Designing a nanobody against a bacterial thioredoxin-dependent peroxiredoxin

Target sequence: MTTATAAPETTPISLGSIAPDFSLPDSENKQWKLSKFLGKKPVALFFYPLDWSPTCTKENACFSRDLSRFGKCAEVAGISIDSVWSHKAWKTHMGLNHTLLADMQRKVCKAYGLYFPDANISQRATVLIGKNGKIAWVHVEPDITKERDYKELEDQLAKLQ

Starting nanobody, numbered sequentially along the chain: QVQLAESGGGLVQAGGSLRLSCAASGRTSSILRMGWFRQAPGKERDFVAGIVVSKGITYYADSVKGRFTITRDNYKNTLYLQMDSLKPEDTAVYYCKGGYYDKDKKQFYEVWGQGTLVTVSS

Predicted starting complex, target first:
Amino acid sequence: MTTATAAPETTPISLGSIAPDFSLPDSENKQWKLSKFLGKKPVALFFYPLDWSPTCTKENACFSRDLSRFGKCAEVAGISIDSVWSHKAWKTHMGLNHTLLADMQRKVCKAYGLYFPDANISQRATVLIGKNGKIAWVHVEPDITKERDYKELEDQLAKLQ
Amino acid sequence: QVQLAESGGGLVQAGGSLRLSCAASGRTSSILRMGWFRQAPGKERDFVAGIVVSKGITYYADSVKGRFTITRDNYKNTLYLQMDSLKPEDTAVYYCKGGYYDKDKKQFYEVWGQGTLVTVSS
């Protein structure tokens, strides 16, 4: 069987692939670059559709409160297609304290195969990158309205120790 | 589904003012947030201002803060951008954006208007 290759931007990145490097502005408009963290500890990328939605707000608030558990094991960043200024306002309003990265041009979600073109947003997904710079785990949430299973994320992070 | 239509663009001298409008139609009660973006020739789309519909929270790019004001008329389902103290660097196509949730498709969507041109002459 010959399958037509799905556009790279809509097919989630494969386990074992080299993670595409990128630089995105955080909510303070400072550049956050993936390759600065590789070799030191794993990186967890927390892709979500939109700031200010009820599901994304609950999920990011919970994650921010539990940051010490994840931050011991991995460098953690949330990514959405929202602007730096949306992230800053949202963090302030909700009291969020984890890193949020602005992928306004959709370049990073496309590079990771997590772009949903019909809706012009990122899918809800978790990507773990090992210290060796390779994709260690990818999980795309089948129901975009449901929160991530943090137990599974914790288990996968433990495997990267 | 939601449709957006911008109006109010045009040519204005530096220091002048314009008000842009964005009329929303369709399932407008499902809109969660709206905003304005702009694209200057040869440049990528850039954020201007946003509003969270349910709470009325507004936020602005630093480059327009204090000069531009975003507001929304809930009765008319119309978003506005009042642009004062305009500069030549504000020249761009301005796009209205809306984010909404479609409960039938169980999916979040972003929708854009077609854009309205603002030219600021020196």

All structures and binding outcomes here come from computed predictions, and none has been measured.

Step 1 introduces Val52Asp in the nanobody's CDR2 loop and Phe108Glu in CDR3. Predicted affinity falls sharply. In the starting design, Val52 rests against the target's Trp52, and Phe108 against its Pro49, Leu50, Ser53 and Ile144. The variant has no reliable modelled position on the target, probably because charged groups are costly to bury against these largely nonpolar surfaces.

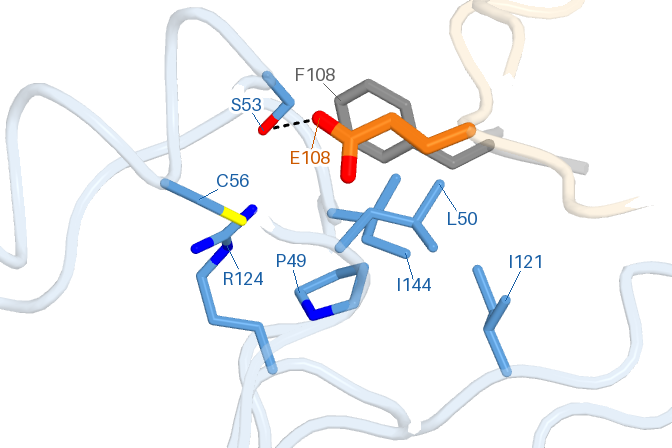
Phe108Glu near target Pro49, Leu50, Ser53 and Ile144, with the old side chain gray, the new one orange and target residues blue. Here and below, any dashes link polar atoms that lie close in one sampled model; some don't hold up in repeat predictions, and the text doesn't count them.

Step 2 pairs Val52Pro with Tyr59Asn, both in CDR2, and predicted affinity falls far below that of the starting design. Tyr59 normally lies across the target's Trp85, Ser86 and Ala89. Asparagine offers much less surface, and proline may distort the loop, but the modelled complex is too uncertain to show either effect.

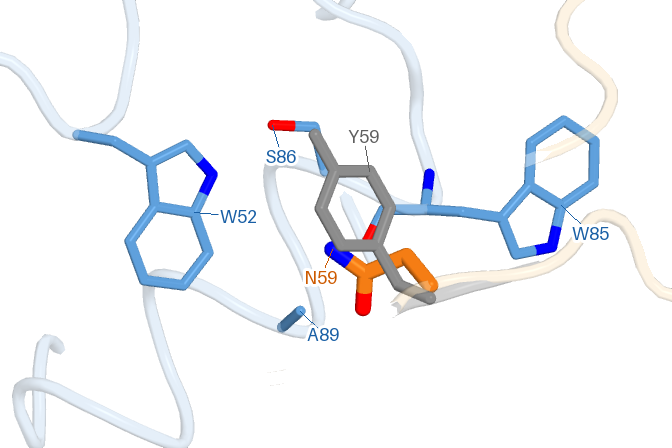
Tyr59Asn, overlaid on the earlier pose, with target Trp52, Trp85, Ser86 and Ala89.

With Arg33Asn in CDR1 and Ile57Ala in CDR2, step 3 brings a fall in predicted affinity. Arg33 touches the target's Leu50, hydrogen bonds to its Asp51 backbone and forms a salt bridge with its Asp82, whereas asparagine only grazes Asp51 and Trp52. Ala57 keeps isoleucine's contact with target His93 but loses the one with Trp52. Either shortening could be responsible.

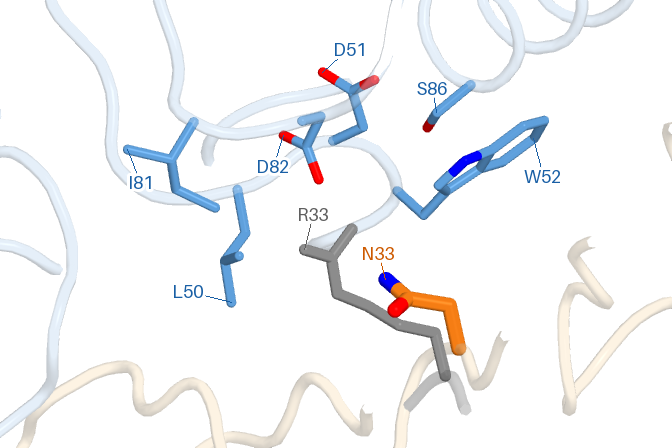
Arg33Asn beside target Leu50, Asp51, Trp52 and Asp82.

Step 4 tests Arg33Pro and Tyr59Val. The fall in predicted affinity is large, and no dependable binding arrangement emerges. Proline cannot supply arginine's polar interactions, and valine is probably too short to cover the target helix bearing Trp85 and Ala89.

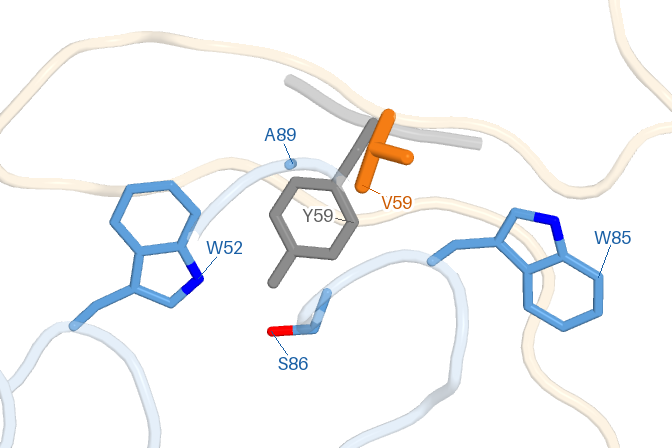
Tyr59Val, superimposed on the earlier pose, facing target Trp85, Ser86 and Ala89.

Step 5 combines Leu32Trp in CDR1 with Phe108Tyr, and predicted affinity rises. Where leucine only brushes the target's Ser53, tryptophan spreads over Leu50, Asp51, Trp52 and Ser53. Tyr108 keeps contact with target Leu50 and Ser53, trades Pro49 and Ile144 for Pro54, and hydrogen bonds to Thr55. Broader coverage of this loop plausibly outweighs a lost backbone hydrogen bond between nanobody Glu110 and target Ala119. Both mutations are carried forward.

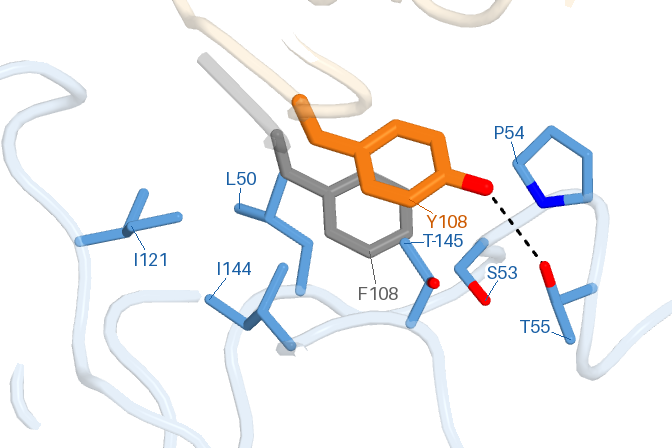
Phe108Tyr among target Leu50, Ser53, Pro54 and Thr55.

In step 6, Ile57Phe and Tyr59Gly make predicted affinity fall steeply from the best design so far, in which both nanobody residues touch the target's Trp52. The variant cannot be placed with confidence. Glycine removes the whole side chain at position 59, and a larger residue at 57 apparently cannot compensate.

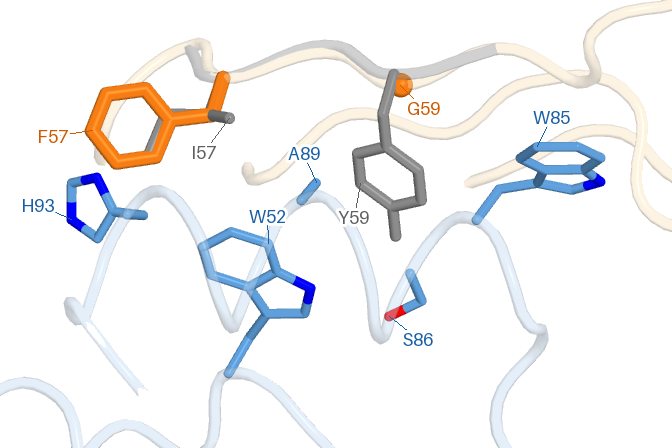
Tyr59Gly and Ile57Phe, overlaid on the earlier pose, with target Trp52, Trp85, Ala89 and His93.

Step 7 makes Tyr59His and, in CDR3, Gln107Asn. Predicted affinity falls a long way. His59 still meets the target's Trp85, Ser86 and Ala89 but loses Trp52, while Asn107 touches target Phe116 and Ile144 just as glutamine does. Tyrosine's longer reach may matter, although so small a change in contacts does not fully explain the fall.

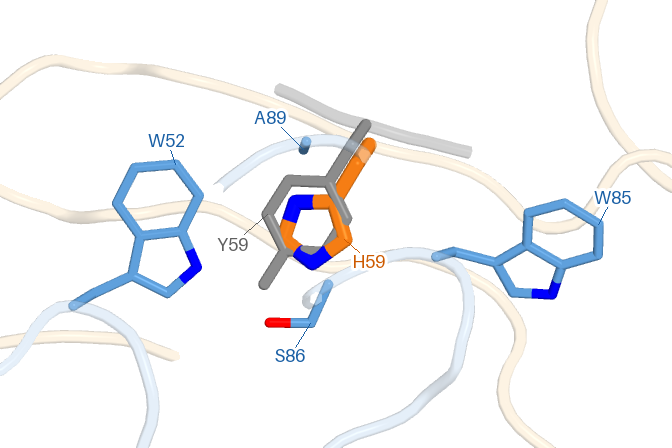
Tyr59His with target Trp52, Trp85, Ser86 and Ala89.

For Trp32Arg and Tyr59Leu in step 8, predicted affinity falls heavily, and the placement of the nanobody is uncertain. The two aromatic rings removed both touch the target's Trp52. A flexible, charged arginine and a smaller, branched leucine are probably poor substitutes for their flat faces.

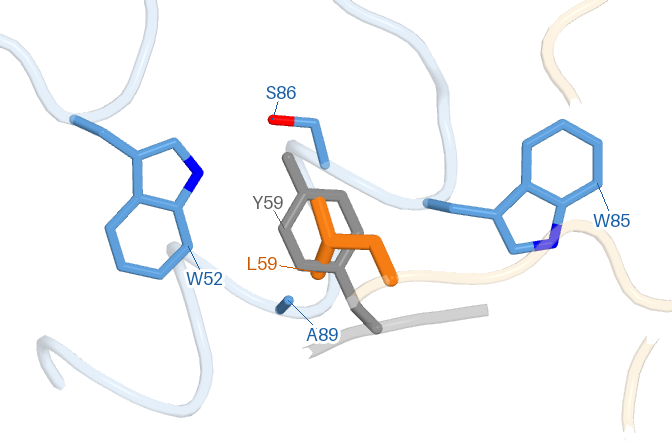
Tyr59Leu beside target Trp52, Trp85, Ser86 and Ala89.

Step 9 joins Arg33Glu to Glu110Leu in CDR3. Predicted affinity rises. Glu33 gives up arginine's interactions, including the salt bridge to target Asp82, and only skims Trp52, while the nanobody's Trp32 now makes a hydrogen bond to the target's Asp51 backbone. Glu110 has a salt bridge to target Arg106 but also lies near the like charge of Asp82. Leucine removes both, keeps the contact with Leu50 and adds Ile121. Nonpolar contact and relief from repulsion may account for the gain, and neither salt bridge appears essential. Both mutations are kept.

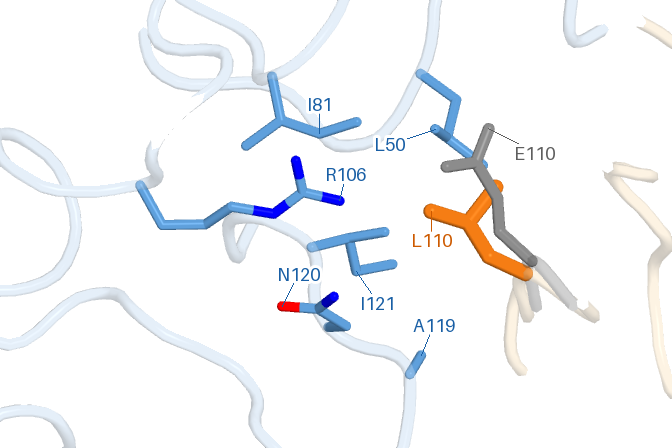
Glu110Leu among target Leu50, Arg106 and Ile121.

Step 10 adds Val52Ile and, in CDR3, Gly99Asp, and predicted affinity rises again. Ile52 meets the target's Trp52 as valine does, with a slightly larger side chain. Asp99 reaches target Leu50, where glycine makes no steady contact. Elsewhere, the nanobody's Tyr59 gains a hydrogen bond to target Ser86 and its Arg45 a backbone hydrogen bond to Gln105, while Leu110 leaves Leu50 and Ile121. Both Asp99 and Glu33 now lie near the target's negative Asp82, so the contacts only partly explain the gain. This becomes the best design so far.

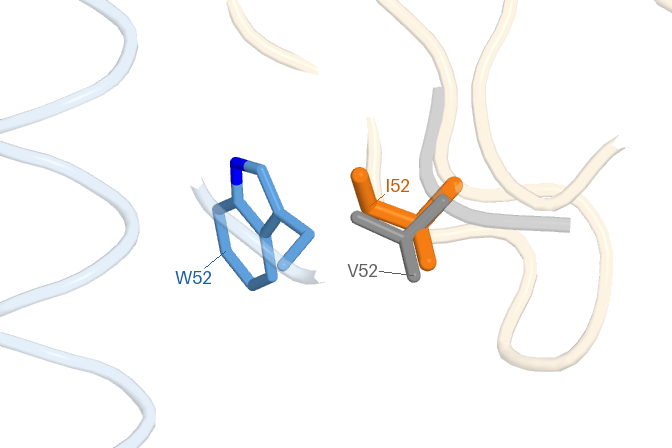
Val52Ile next to target Trp52.

In step 11, Trp32Leu and Tyr108Phe restore two starting residues. Predicted affinity falls markedly, with no trustworthy model of the complex. The mutations remove tryptophan's broad cover of the target's Leu50, Trp52 and Ser53, along with the groups that hydrogen bond to Asp51 and Thr55. Since the starting design is modelled convincingly with leucine and phenylalanine, the later mutations may depend on what has been removed.

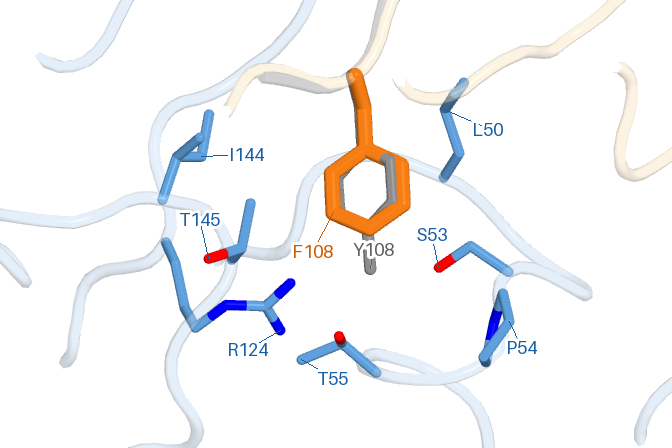
Tyr108Phe near target Ser53, Thr55 and Ile144.

Step 12 tries Glu33Met with Asp99Arg, and the result is a steep fall in predicted affinity. Replacing the acids near the target's Asp82 might be expected to ease repulsion, yet the variant finds no convincing position. Arginine may be too bulky beside target Leu50, but the contacts do not settle the cause.

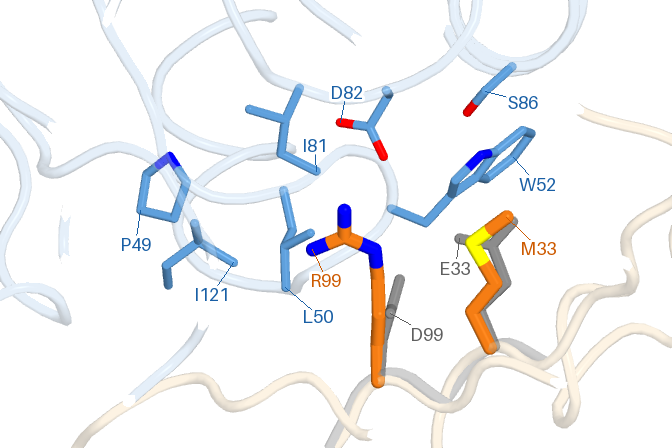
Asp99Arg and Glu33Met, overlaid on the earlier pose, near target Leu50, Trp52 and Asp82.

Tyr59Lys and Tyr108Met make up step 13, where predicted affinity falls sharply. In the best design so far, these tyrosines lie against the target's Trp85 and Ile144, respectively, and hydrogen bond to its Ser86 and Thr55. The variant's binding mode is unresolved, perhaps because flexible chains fill these sites less well than rigid rings.

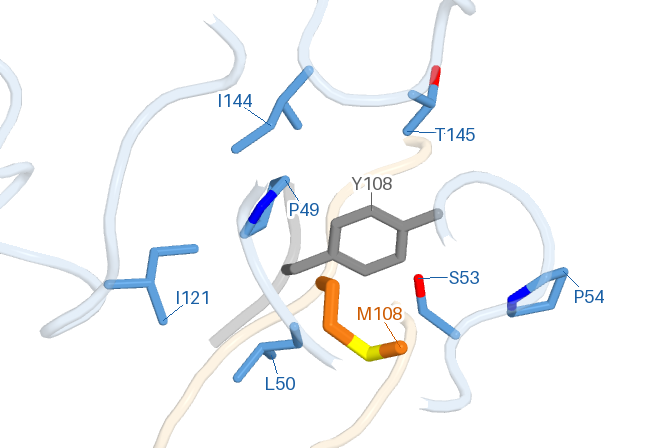
Tyr108Met, superimposed on the earlier pose, with target Pro49, Ser53 and Ile144.

Step 14 couples Tyr108Phe with its CDR3 neighbor Tyr109Trp. Predicted affinity is essentially unchanged. Phe108 loses the hydrogen bond to target Thr55 but retains Pro49, Ser53 and Ile144, and Trp109 covers target Asp118 and Ala119 as tyrosine does. Unless Trp109 compensates, the hydroxyl at 108 contributes little, which points to the loss of Trp32 as the main problem in step 11. Neither mutation is adopted.

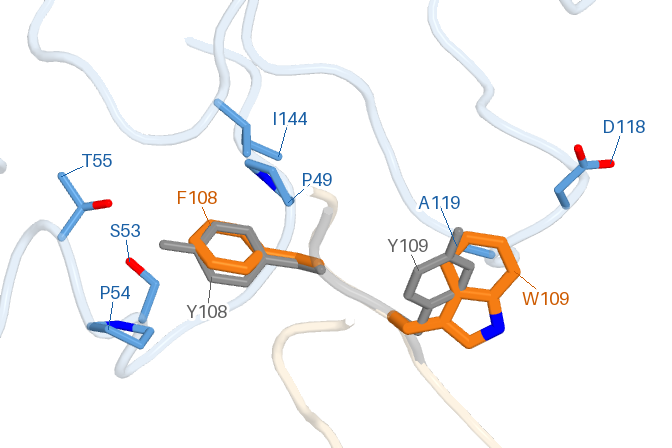
Tyr108Phe and Tyr109Trp with target Pro49, Thr55, Asp118, Ala119 and Ile144.

When step 15 pairs Tyr108Phe with Leu110Glu, predicted affinity falls. Phe108 again loses the bond to target Thr55, though it adds contact with Thr145. Glu110 regains the salt bridge to target Arg106 in place of Leu110's backbone hydrogen bond to Ala119. Given step 14, glutamate is the likelier cause, perhaps because the salt bridge does not repay the cost of stripping water from its charge.

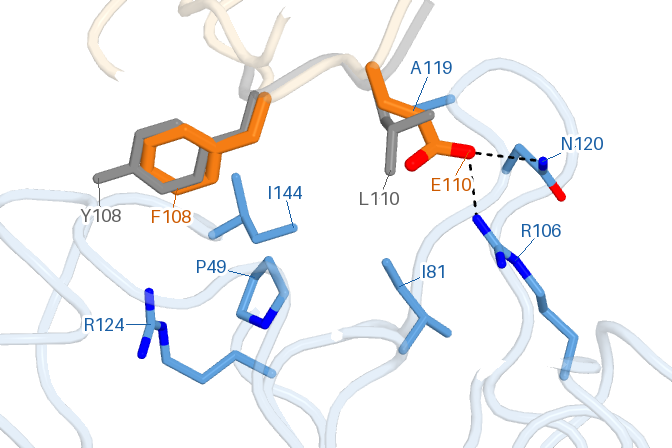
Tyr108Phe and Leu110Glu with target Pro49, Arg106, Ala119 and Ile144.

Step 16 introduces Ile52Leu and Leu110Phe. Predicted affinity falls greatly, and the nanobody has no well-defined placement. Both mutations preserve nonpolar character, so shape may be the issue: leucine branches differently against the target's Trp52, and phenylalanine could disturb the backbone bond to its Ala119.

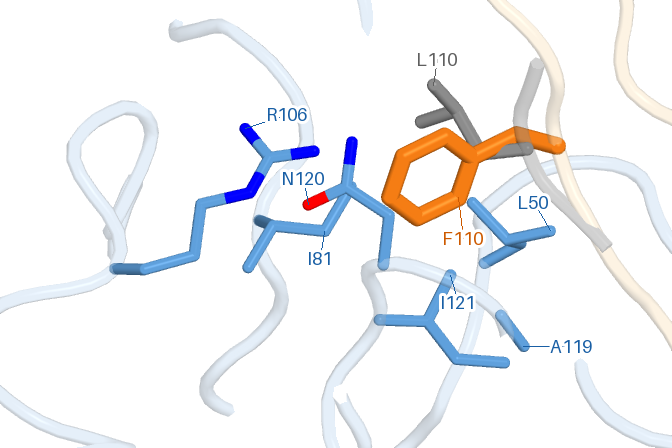
Leu110Phe, overlaid on the earlier pose, near target Leu50, Ala119 and Ile121.

Step 17 makes Trp32Leu and Tyr109Leu, with a large fall in predicted affinity and an unreliable modelled complex. Leucine has less surface to offer at both the target's Leu50 to Ser53 stretch and its Asp118 and Ala119. The result echoes step 11, though the mutation at 109 may contribute.

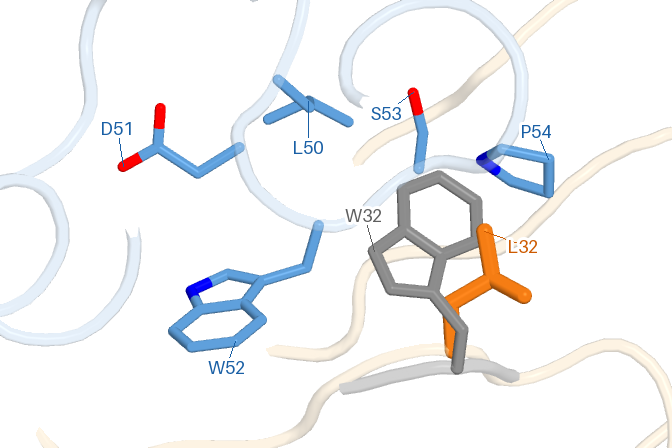
Trp32Leu, superimposed on the earlier pose, along target Leu50, Asp51, Trp52 and Ser53.

With Glu33Phe and Ile52Tyr in step 18, predicted affinity falls severely, and the model settles on no credible arrangement. Large rings replace the acid near the target's Asp82 and the compact side chain against its Trp52, and they may overcrowd this region.

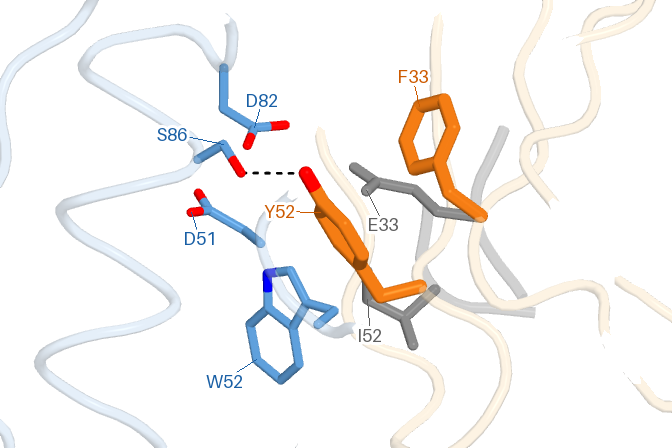
Ile52Tyr and Glu33Phe around target Asp51, Trp52, Asp82 and Ser86.

The best design overall comes from step 10 and carries Leu32Trp, Arg33Glu, Val52Ile, Gly99Asp, Phe108Tyr and Glu110Leu. Its interface is modelled with confidence, and its predicted affinity is far above that of the starting design.

Final sequence: QVQLAESGGGLVQAGGSLRLSCAASGRTSSIWEMGWFRQAPGKERDFVAGIIVSKGITYYADSVKGRFTITRDNYKNTLYLQMDSLKPEDTAVYYCKGDYYDKDKKQYYLVWGQGTLVTVSS

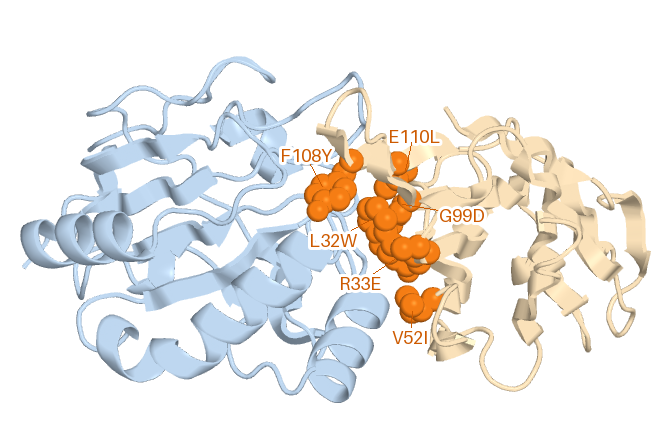
The final complex, with the target pale blue, the nanobody pale orange and side chains that differ from the start as orange spheres.

Because every step changes two residues, preferences at single positions remain inferences. The predictions favor broad coverage of the target loop from Pro49 to Ser53, with tryptophan at nanobody position 32, isoleucines at 52 and 57 against target Trp52, and tyrosine or possibly phenylalanine at 108. They consistently favor Tyr59, which spans the target's Trp52, Trp85, Ser86 and Ala89. Tyrosine or tryptophan suits position 109, and leucine is preferred at 110 even though glutamate can form a salt bridge. Glu33 and Asp99 are accommodated near target Asp82, for reasons that remain unclear. The untested framework residues Phe37, Glu44, Arg45 and Phe47 complete the interface around the target's Trp85, Met104, Gln105 and Lys107. The predictions argue against replacing the rings at 32, 59 and 108 with smaller, flexible or charged side chains, and against putting charge, proline or much extra bulk at 52.